Substitutions in a minibinder against a Defluviitalea rubrerythrin domain

The starting design was a 63-residue, two-helix minibinder, modelled against a rubrerythrin diiron-binding domain-containing protein from Defluviitalea. Nothing was measured at the bench: all structures and binding effects described here came from computational prediction.

Target sequence: MSRVTPYLFFNLINQRRSDIMGQNTYNSKEILKLAISMEEEGVQFYEALAQKTKGEVKEGLLSLAEDEKRHKKIFTKWYEDFDKEEDDYLFEESVDLFFRNYAKAKGFEKRASVPDSLEEAIDTGMETEKITIEYYKSLLDHVKSPADEILKKLIAEEEGHYNKLKSYKSNLKK

Starting design: SRREMIARKLMSFFIQDLVSIFIMRRKLKKAGGEEAERIREDIEVYEKSAEKLLKRLKEKFGL

Here is the predicted structure of the unmutated complex.
């Protein structure tokens, strides 16, 4: 209890939950189902793009799709584990309200995501790799062997993906 | 779109942080001594990560 940061807890609690709470509440399985759907959209995006490419670019895009599949497997496993009744308390109500607002916003922009161009898709992939690298690095400072070695391998793999996409982007301009 | 794909990635890691924290809190109820202190430290790391991701999500989507 004392280790929940006041900032995160306070911001989540202060959403307008009283206007919504009495009617519909996102349960843990619905939030995980949203996460699974988001990962599948990522897989489909990169796999479709990879079919239009060759060589190292195709391999890089398929590697991005594999990252999304790995995340999808994690969320799917949690979803299956939360099939038990006691797992309905995974998130606090204020967190459920946050995800409901996000789902509403995403629903308005839920059209099939088609990249404007191959260069834009590569830029998108590079930016999502940066986010992934930043995430793993933020965890690395606080883990010990063997988890730190696993994180280091993941970081190196994502840096490799980033560098391949960067190289391909450079070659497109030639 | 690029904005949508970036937001999707941020949200994915935010959810992963929240679930990880929940799992660690359940383990903490059964732990003692050095193990409990290590779990508390890990929870703090994930809470910091979740807070940063939430800030970025709010900036990207105005939530």
């Amino acid at each position: 209890m004392s280790r929940v940061t006041p900032y995160l807890f306070f911001n989540l609690i202060n959403q307008r939950r009283s206007d919504i709470m009495g009617q519909n509440t996102y349960n843990s399985k619905e939030i995980l189902k949203l996460a699974i759907s988001m990962e599948e959209e990522g897989v489909q995006f990169y796999e479709a793009l990879a079919q239009k490419t060759k060589g190292e670019v195709k391999e890089g895009l398929l590697s991005l799709a594999e990252d999304e599949k790995r995340h999808k497997k994690i969320f799917t496993k949690w979803y299956e584990d939360f099939d038990k009744e006691e797992d309905d308390y995974l998130f606090e109500e204020s967190v459920d309200l946050f995800f409901r607002n996000y789902a509403k916003a995403k629903g308005f922009e839920k059209r099939a995501s088609v990249p404007d161009s191959l260069e834009e898709a590569i830029d998108t992939g590079m930016e999502t790799e940066k986010i992934t690298i930043e995430y793993y690095k933020s965890l690395l400072d606080h883990v010990k062997s063997p988890a730190d070695e696993i994180l280091k391998k993941l970081i190196a793999e994502e840096e490799g993906h980033y560098n391949k996409l960067k190289s391909y982007k450079s070659n497109l301009k030639k | 779109s690029r904005r949508e794909m970036i937001a999707r990635k941020l949200m994915s890691f935010f959810i992963q942080d929240l679930v990880s924290i929940f799992i660690m809190r359940r383990k903490l109820k059964k732990a003692g001594g050095e193990e409990a202190e290590r779990i508390r430290e890990d929870i703090e790391v994930y809470e910091k990560s979740a807070e940063k991701l939430l800030k970025r999500l709010k900036e990207k989507f105005g939530l």

The binder's first helix lay among the target's helices and supplied most of the interface. Its N-terminal end met acidic target residues, including Glu68 and Asp123, while its middle met hydrophobic and aromatic ones, including Trp78, Phe98, Phe99, Ile131 and Tyr135. The second helix ran past the target's His142, Tyr135 and Phe98. Each variant was built from, and compared with, the best design so far, termed the current lead.

1. The predicted effect of Phe13Trp on binding was strongly negative. The binder's Phe13 had nestled among the target's His71, Ile131, Thr132 and Tyr135, and with tryptophan the binder could not be placed reliably. The larger indole probably did not fit a space enclosed by these side chains. The starting design remained the current lead.

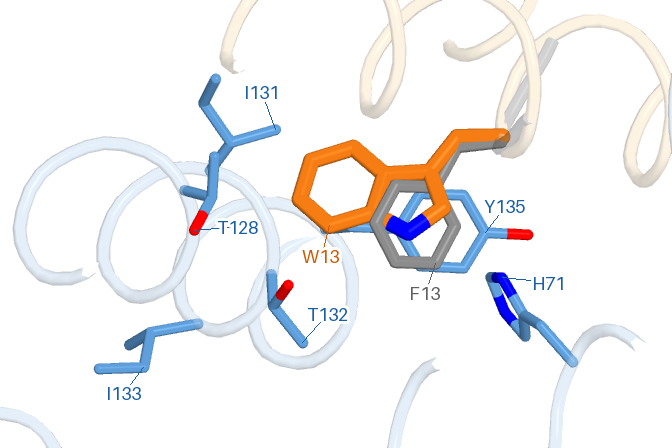
Phe13Trp overlaid on the earlier pose near target His71, Ile131, Thr132 and Tyr135, with the old side chain gray, the new one orange and target residues blue. Each close-up shows one of several predicted models, with close polar atoms joined by dashes; some don't hold up in repeat predictions, and the text doesn't count them.

2. Introduced into the current lead, Glu47Val and Ala50Gly were predicted to impair binding severely. Neither second-helix position had made a lasting contact with the target, so lost contacts did not explain the variant's uncertain placement. Valine and especially glycine favor helices less than the residues they replaced, and may have destabilized the binder itself. Both were discarded.

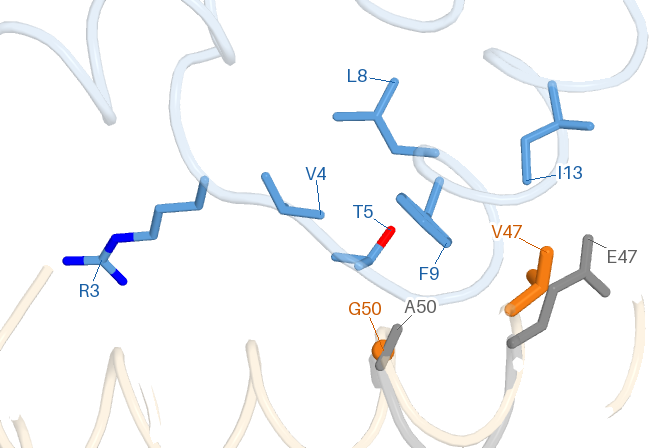
Glu47Val and Ala50Gly, shown with target Arg3, Val4, Thr5, Leu8, Phe9 and Ile13.

3. Lys9Arg with Leu54Gln lowered the predicted affinity, and neither was kept. Arginine preserved the lysine's salt bridge to target Glu68 and its contacts with Thr128 and Ile131. Glutamine lost the leucine's contact with target Phe98, and the binder's Leu18, Val19 and Phe61 also lost aromatic partners. Weaker hydrophobic packing was a plausible cause, although the arginine could not be cleared.

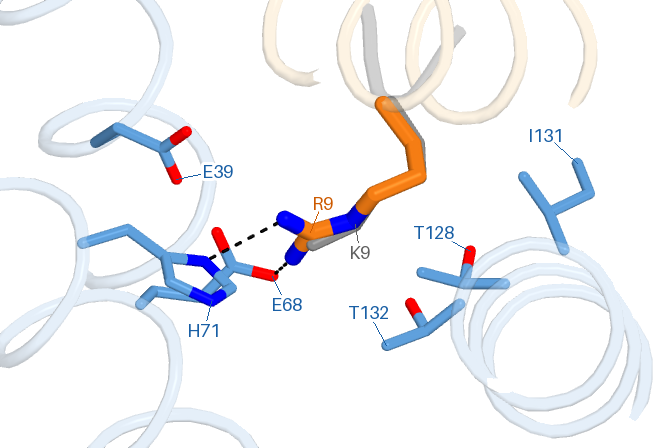
Lys9Arg near target Glu68, Thr128 and Ile131.

4. The modelled effect of Arg2Glu and Ile6Asn was a large loss of binding, with no dependable pose. The binder's Arg2 had formed a salt bridge with target Asp123 beside Glu120, and its Ile6 had rested against target Glu127 and Ile131. Placing a negative charge in this acidic patch and a polar amide against Ile131 could each have contributed. The current lead was unchanged.

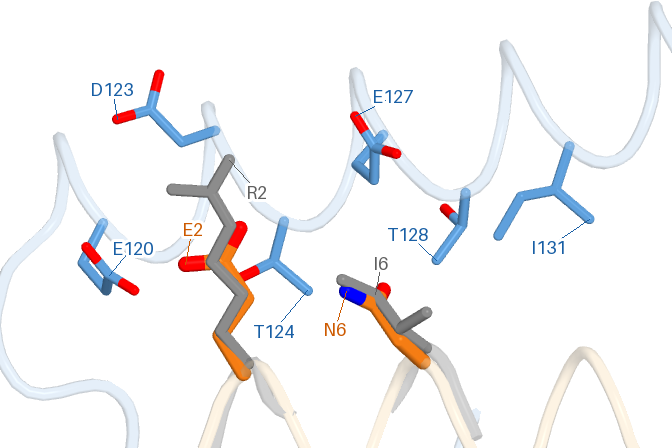
Arg2Glu and Ile6Asn overlaid on the earlier pose near target Glu120, Asp123, Glu127 and Ile131.

5. Placed in the current lead, Arg2Gln and Lys9His weakened predicted binding markedly and were rejected. Gln2 hydrogen-bonded to the backbone of target Asp123, while His9 hydrogen-bonded to target Glu68 and touched Tyr46 and Thr128. The original salt bridges were gone, however, and the binder's Val19 lost target Phe82. Neutral hydrogen bonds appeared to be poor replacements for charge pairs on this acidic surface.

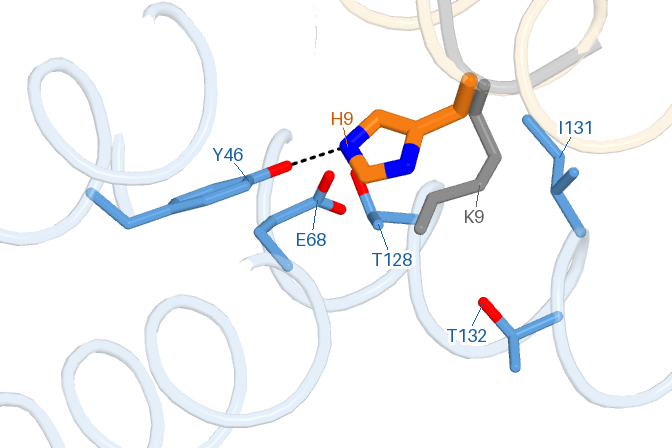
Lys9His near target Tyr46, Glu68 and Thr128.

6. Lys9Met with Phe13Leu sharply reduced the expected affinity and left the binder without a well-defined position. Methionine could not reproduce the lysine's salt bridge to target Glu68, and leucine offered no ring to target His71 and Tyr135. Either loss might have been responsible, and neither substitution was retained.

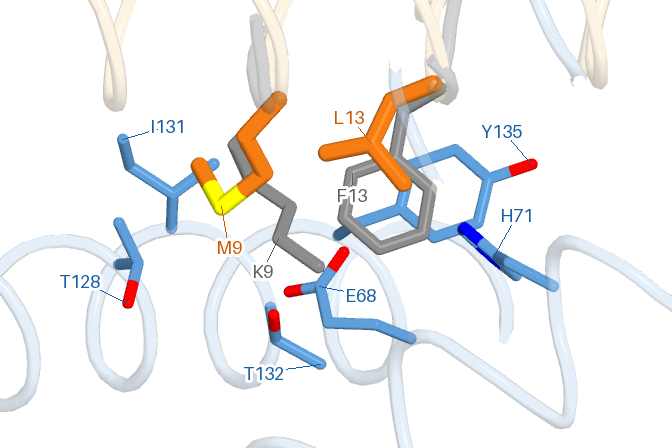
Lys9Met and Phe13Leu overlaid on the earlier pose near target Glu68, His71, Ile131 and Tyr135.

7. The predicted effect of Ala7Val and Leu10Met was roughly neutral. Valine made fuller contact with target Tyr102, which alanine had only grazed, and methionine met target Ile131 as leucine had. Meanwhile, the binder's Phe14 lost target Phe98. These positions seemed to tolerate modest hydrophobic exchanges, but the current lead stayed as it was.

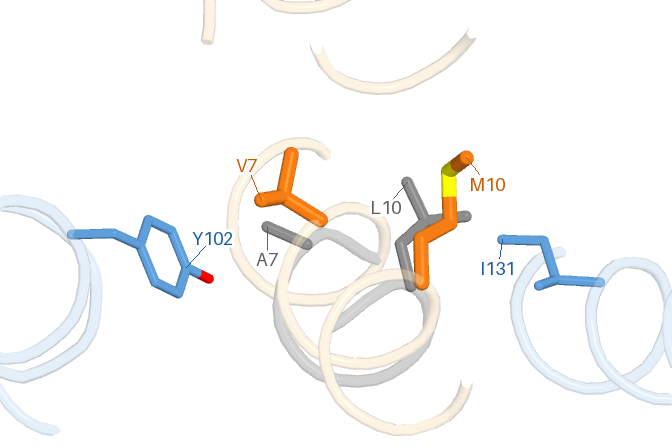
Ala7Val and Leu10Met near target Tyr102 and Ile131.

8. Added to the current lead, Lys9Ile and Asp17Glu were computed to damage binding greatly, and no reliable pose emerged. Isoleucine removed the charge that had paired with target Glu68. Glutamate lengthened a side chain that had both touched and hydrogen-bonded to target Tyr135, possibly upsetting that geometry. The effects could not be separated, and both substitutions were dropped.

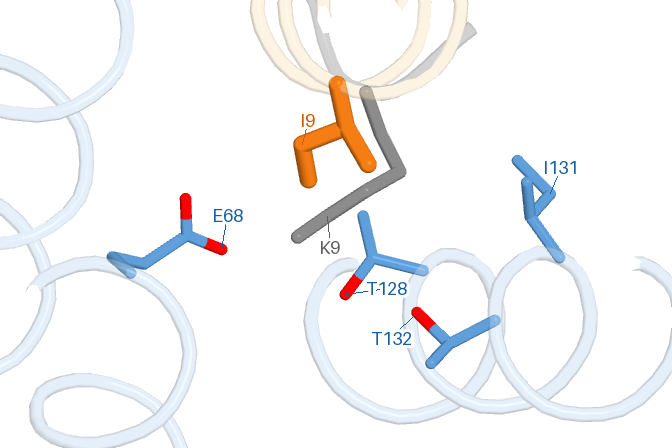
Lys9Ile overlaid on the earlier pose near target Glu68, Thr128, Ile131 and Thr132.

9. Arg8Lys with Asp17Glu lowered the predicted affinity steeply, again leaving the placement uncertain. The binder's Arg8 had lain against target Met38, and both substitutions conserved charge. The recurrence of Asp17Glu, this time with Lys9 intact, suggested that the contact with target Tyr135 needed the shorter acid, although this substitution was never tested alone. The variant was not adopted.

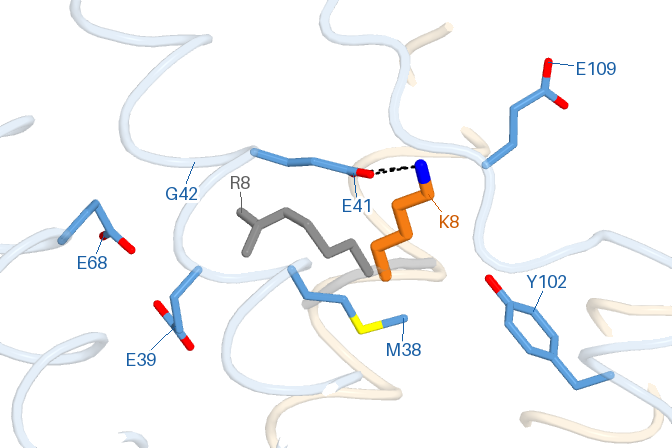
Arg8Lys near target Met38, Glu39 and Glu41.

10. The modelled effect of Gln16Ile on binding was positive. Isoleucine kept the glutamine's contacts with target Phe75 and Trp78 but gave up its hydrogen bond to Tyr135, and the binder's Val45 lost target Leu139. A nonpolar side chain probably suited these aromatic neighbors well enough to outweigh the losses. This variant became the current lead.

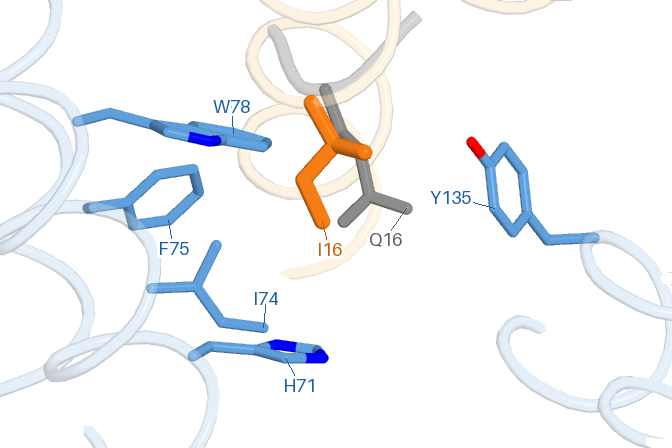
Gln16Ile near target Phe75, Trp78 and Tyr135.

11. Made in the current lead, Arg2Asn and Ile15Met were predicted to impair binding substantially and were set aside. Arg2 had by now formed its salt bridge with target Glu127, whereas asparagine touched only Thr124. Methionine retained the isoleucine's contacts with target Ile31, Ala35, Phe75 and Phe99. Elsewhere, the binder's Arg8 gained a hydrogen bond to the backbone of target Lys110, and its Val19 lost target Phe82. The missing charge at position 2 was the likelier cause, consistent with variants 4 and 5.

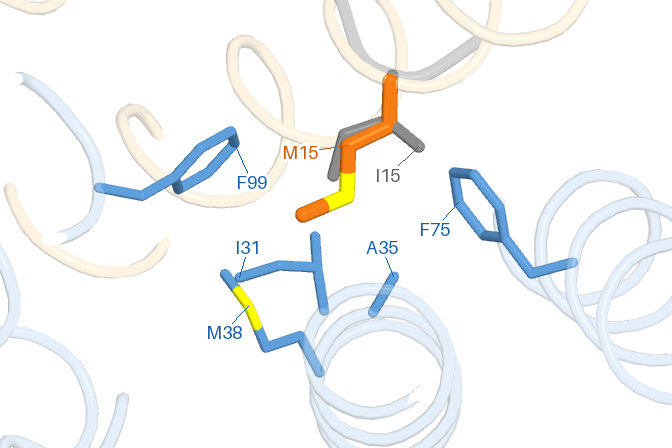
Ile15Met near target Ile31, Ala35, Phe75 and Phe99.

12. Ile6Phe caused a large drop in computed affinity and was rejected. The isoleucine had fitted against target Glu127 and Ile131, whereas the variant had no trustworthy pose. Together with variant 4, this suggested that the site needed a compact aliphatic side chain and that hydrophobicity alone was insufficient.

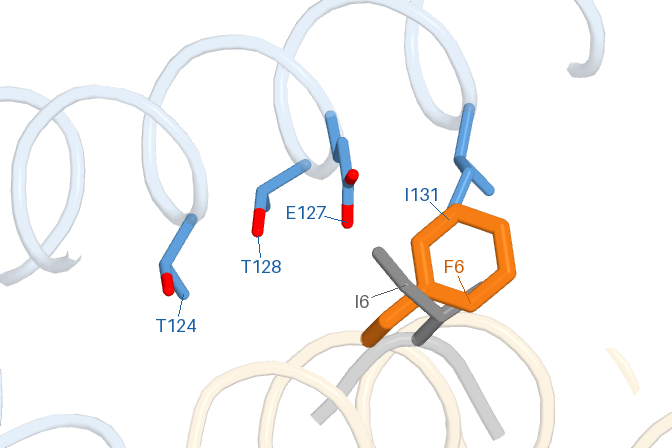
Ile6Phe near target Thr124, Glu127, Thr128 and Ile131.

13. The predicted effect of Phe22Val and Phe61Leu was favorable. Val22 kept the contacts with target Phe82 and Tyr89 and added Phe91, while Leu61 stayed against target Phe98 and Tyr102. The pose shifted: the binder's Arg26 reached target Phe82, and its Leu63 exchanged target Phe98 for Tyr102. Smaller side chains may have let the binder settle better against these rings, though neither substitution could be credited alone. Both were carried into the current lead.

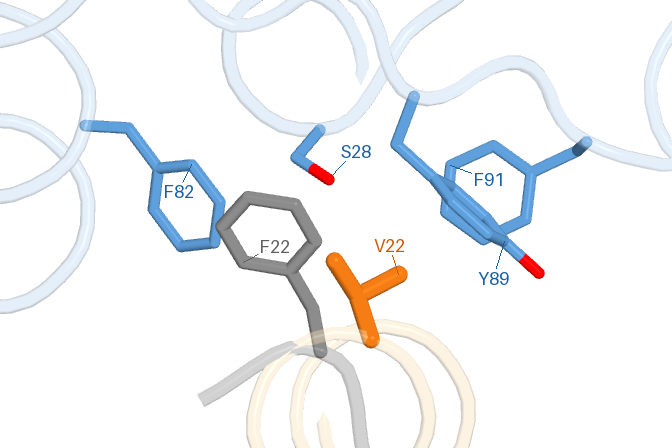
Phe22Val near target Phe82, Tyr89 and Phe91.

14. Applied to the current lead, Lys9Gln and Leu54Phe weakened predicted binding and were not kept. Glutamine traded the salt bridge with target Glu68 for a hydrogen bond to Thr132. Phenylalanine kept target Phe98 and added Val95, but the binder's Phe14 and Leu18 lost those same residues, respectively, and its Met11 lost target Tyr102. New contacts, including a salt bridge from binder Lys29 to target Asp88, evidently did not compensate. Both the lost charge and crowding by the new ring were possible causes.

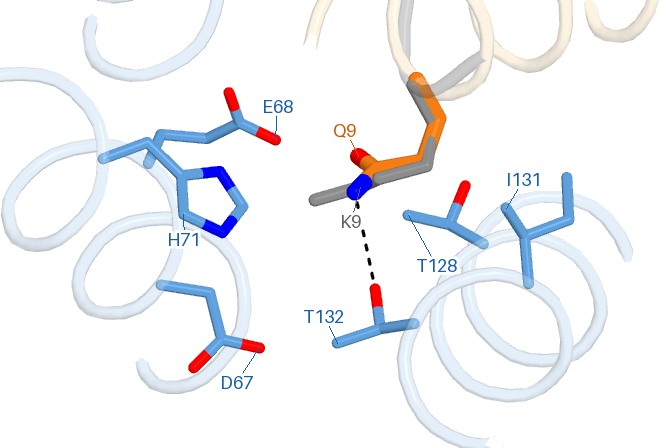
Lys9Gln near target Glu68, Thr128, Ile131 and Thr132.

15. Arg8Ala with Asp42Met raised the predicted affinity. Alanine gave up the arginine's salt bridge to target Glu41 and only brushed Met38. Methionine lay against target His142, which aspartate had scarcely reached. The added packing may have driven the gain, but the substitutions were not separated; the Arg8 salt bridge was at least dispensable in this combination. The variant became the current lead.

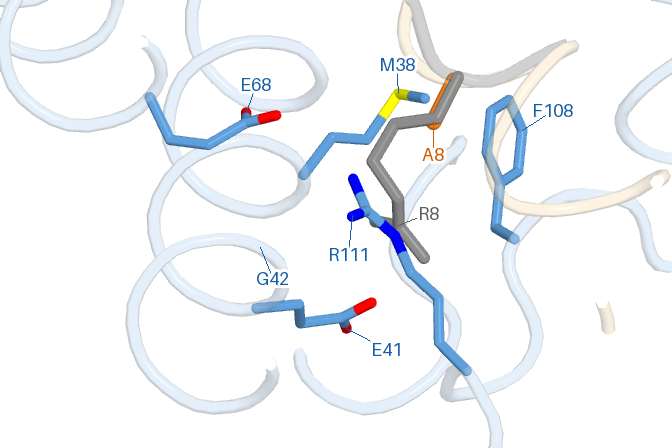
Arg8Ala near target Met38 and Glu41.

16. The computed effect of Leu61Asp and Leu63Phe on binding was negative. Aspartate lost the leucine's contacts with target Phe98 and Tyr102, while Phe63 kept Tyr102 and added Phe98. The binder's Lys58 lost target Phe98, and its Ile15 gained target Phe99. A carboxylate was probably ill-suited to this aromatic patch, and the new terminal ring did not make up for it. Neither substitution was retained.

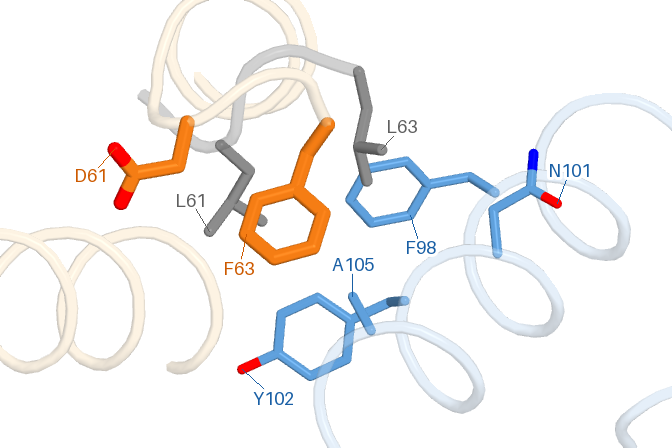
Leu61Asp and Leu63Phe near target Phe98, Asn101, Tyr102 and Ala105.

The best design overall was variant 15, which carried Arg8Ala, Gln16Ile, Phe22Val, Asp42Met and Phe61Leu. It was predicted to bind far better than the starting design, with a confidently modelled interface.

Final design: SRREMIAAKLMSFFIIDLVSIVIMRRKLKKAGGEEAERIREMIEVYEKSAEKLLKRLKEKLGL

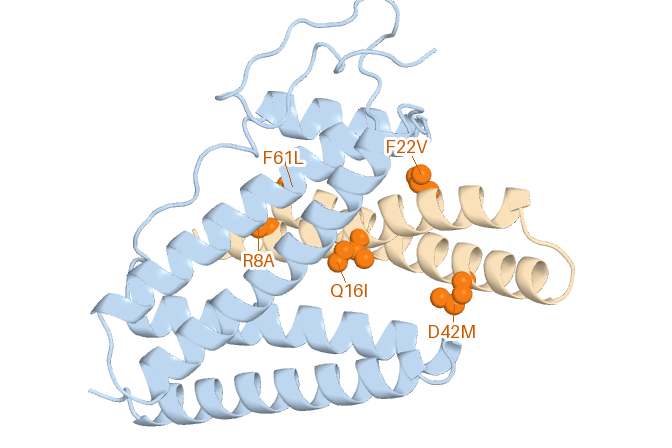
The whole final complex, with the target pale blue, the binder pale orange and side chains that differ from the start as orange spheres.

The predictions favored a first helix with a positively charged N-terminal end: Arg2 for target Asp123 and Glu127, and Lys9 for target Glu68. Every variant that replaced either residue fared worse, although each also carried a second substitution. Close by, they favored a compact Ile6, Phe13 beside target His71 and Tyr135, and, less certainly, the short Asp17 for hydrogen bonding to Tyr135.

The rest of the modelled interface was mainly nonpolar. The binder's Met11, Phe14, Ile15, Leu18 and Val19 formed a hydrophobic stripe that was kept throughout. The target's aromatic patches were best served by aliphatic side chains: Ile16 at Phe75 and Trp78, Val22 at Phe82, Tyr89 and Phe91, and Leu54 and Leu61 at Phe98, with Met42 reaching His142. The predictions argued against larger rings at binder positions 6 and 13 and, more tentatively, against polar residues at 54 and 61, loss of positive charge at 2 and 9, and helix-weakening residues in the second helix.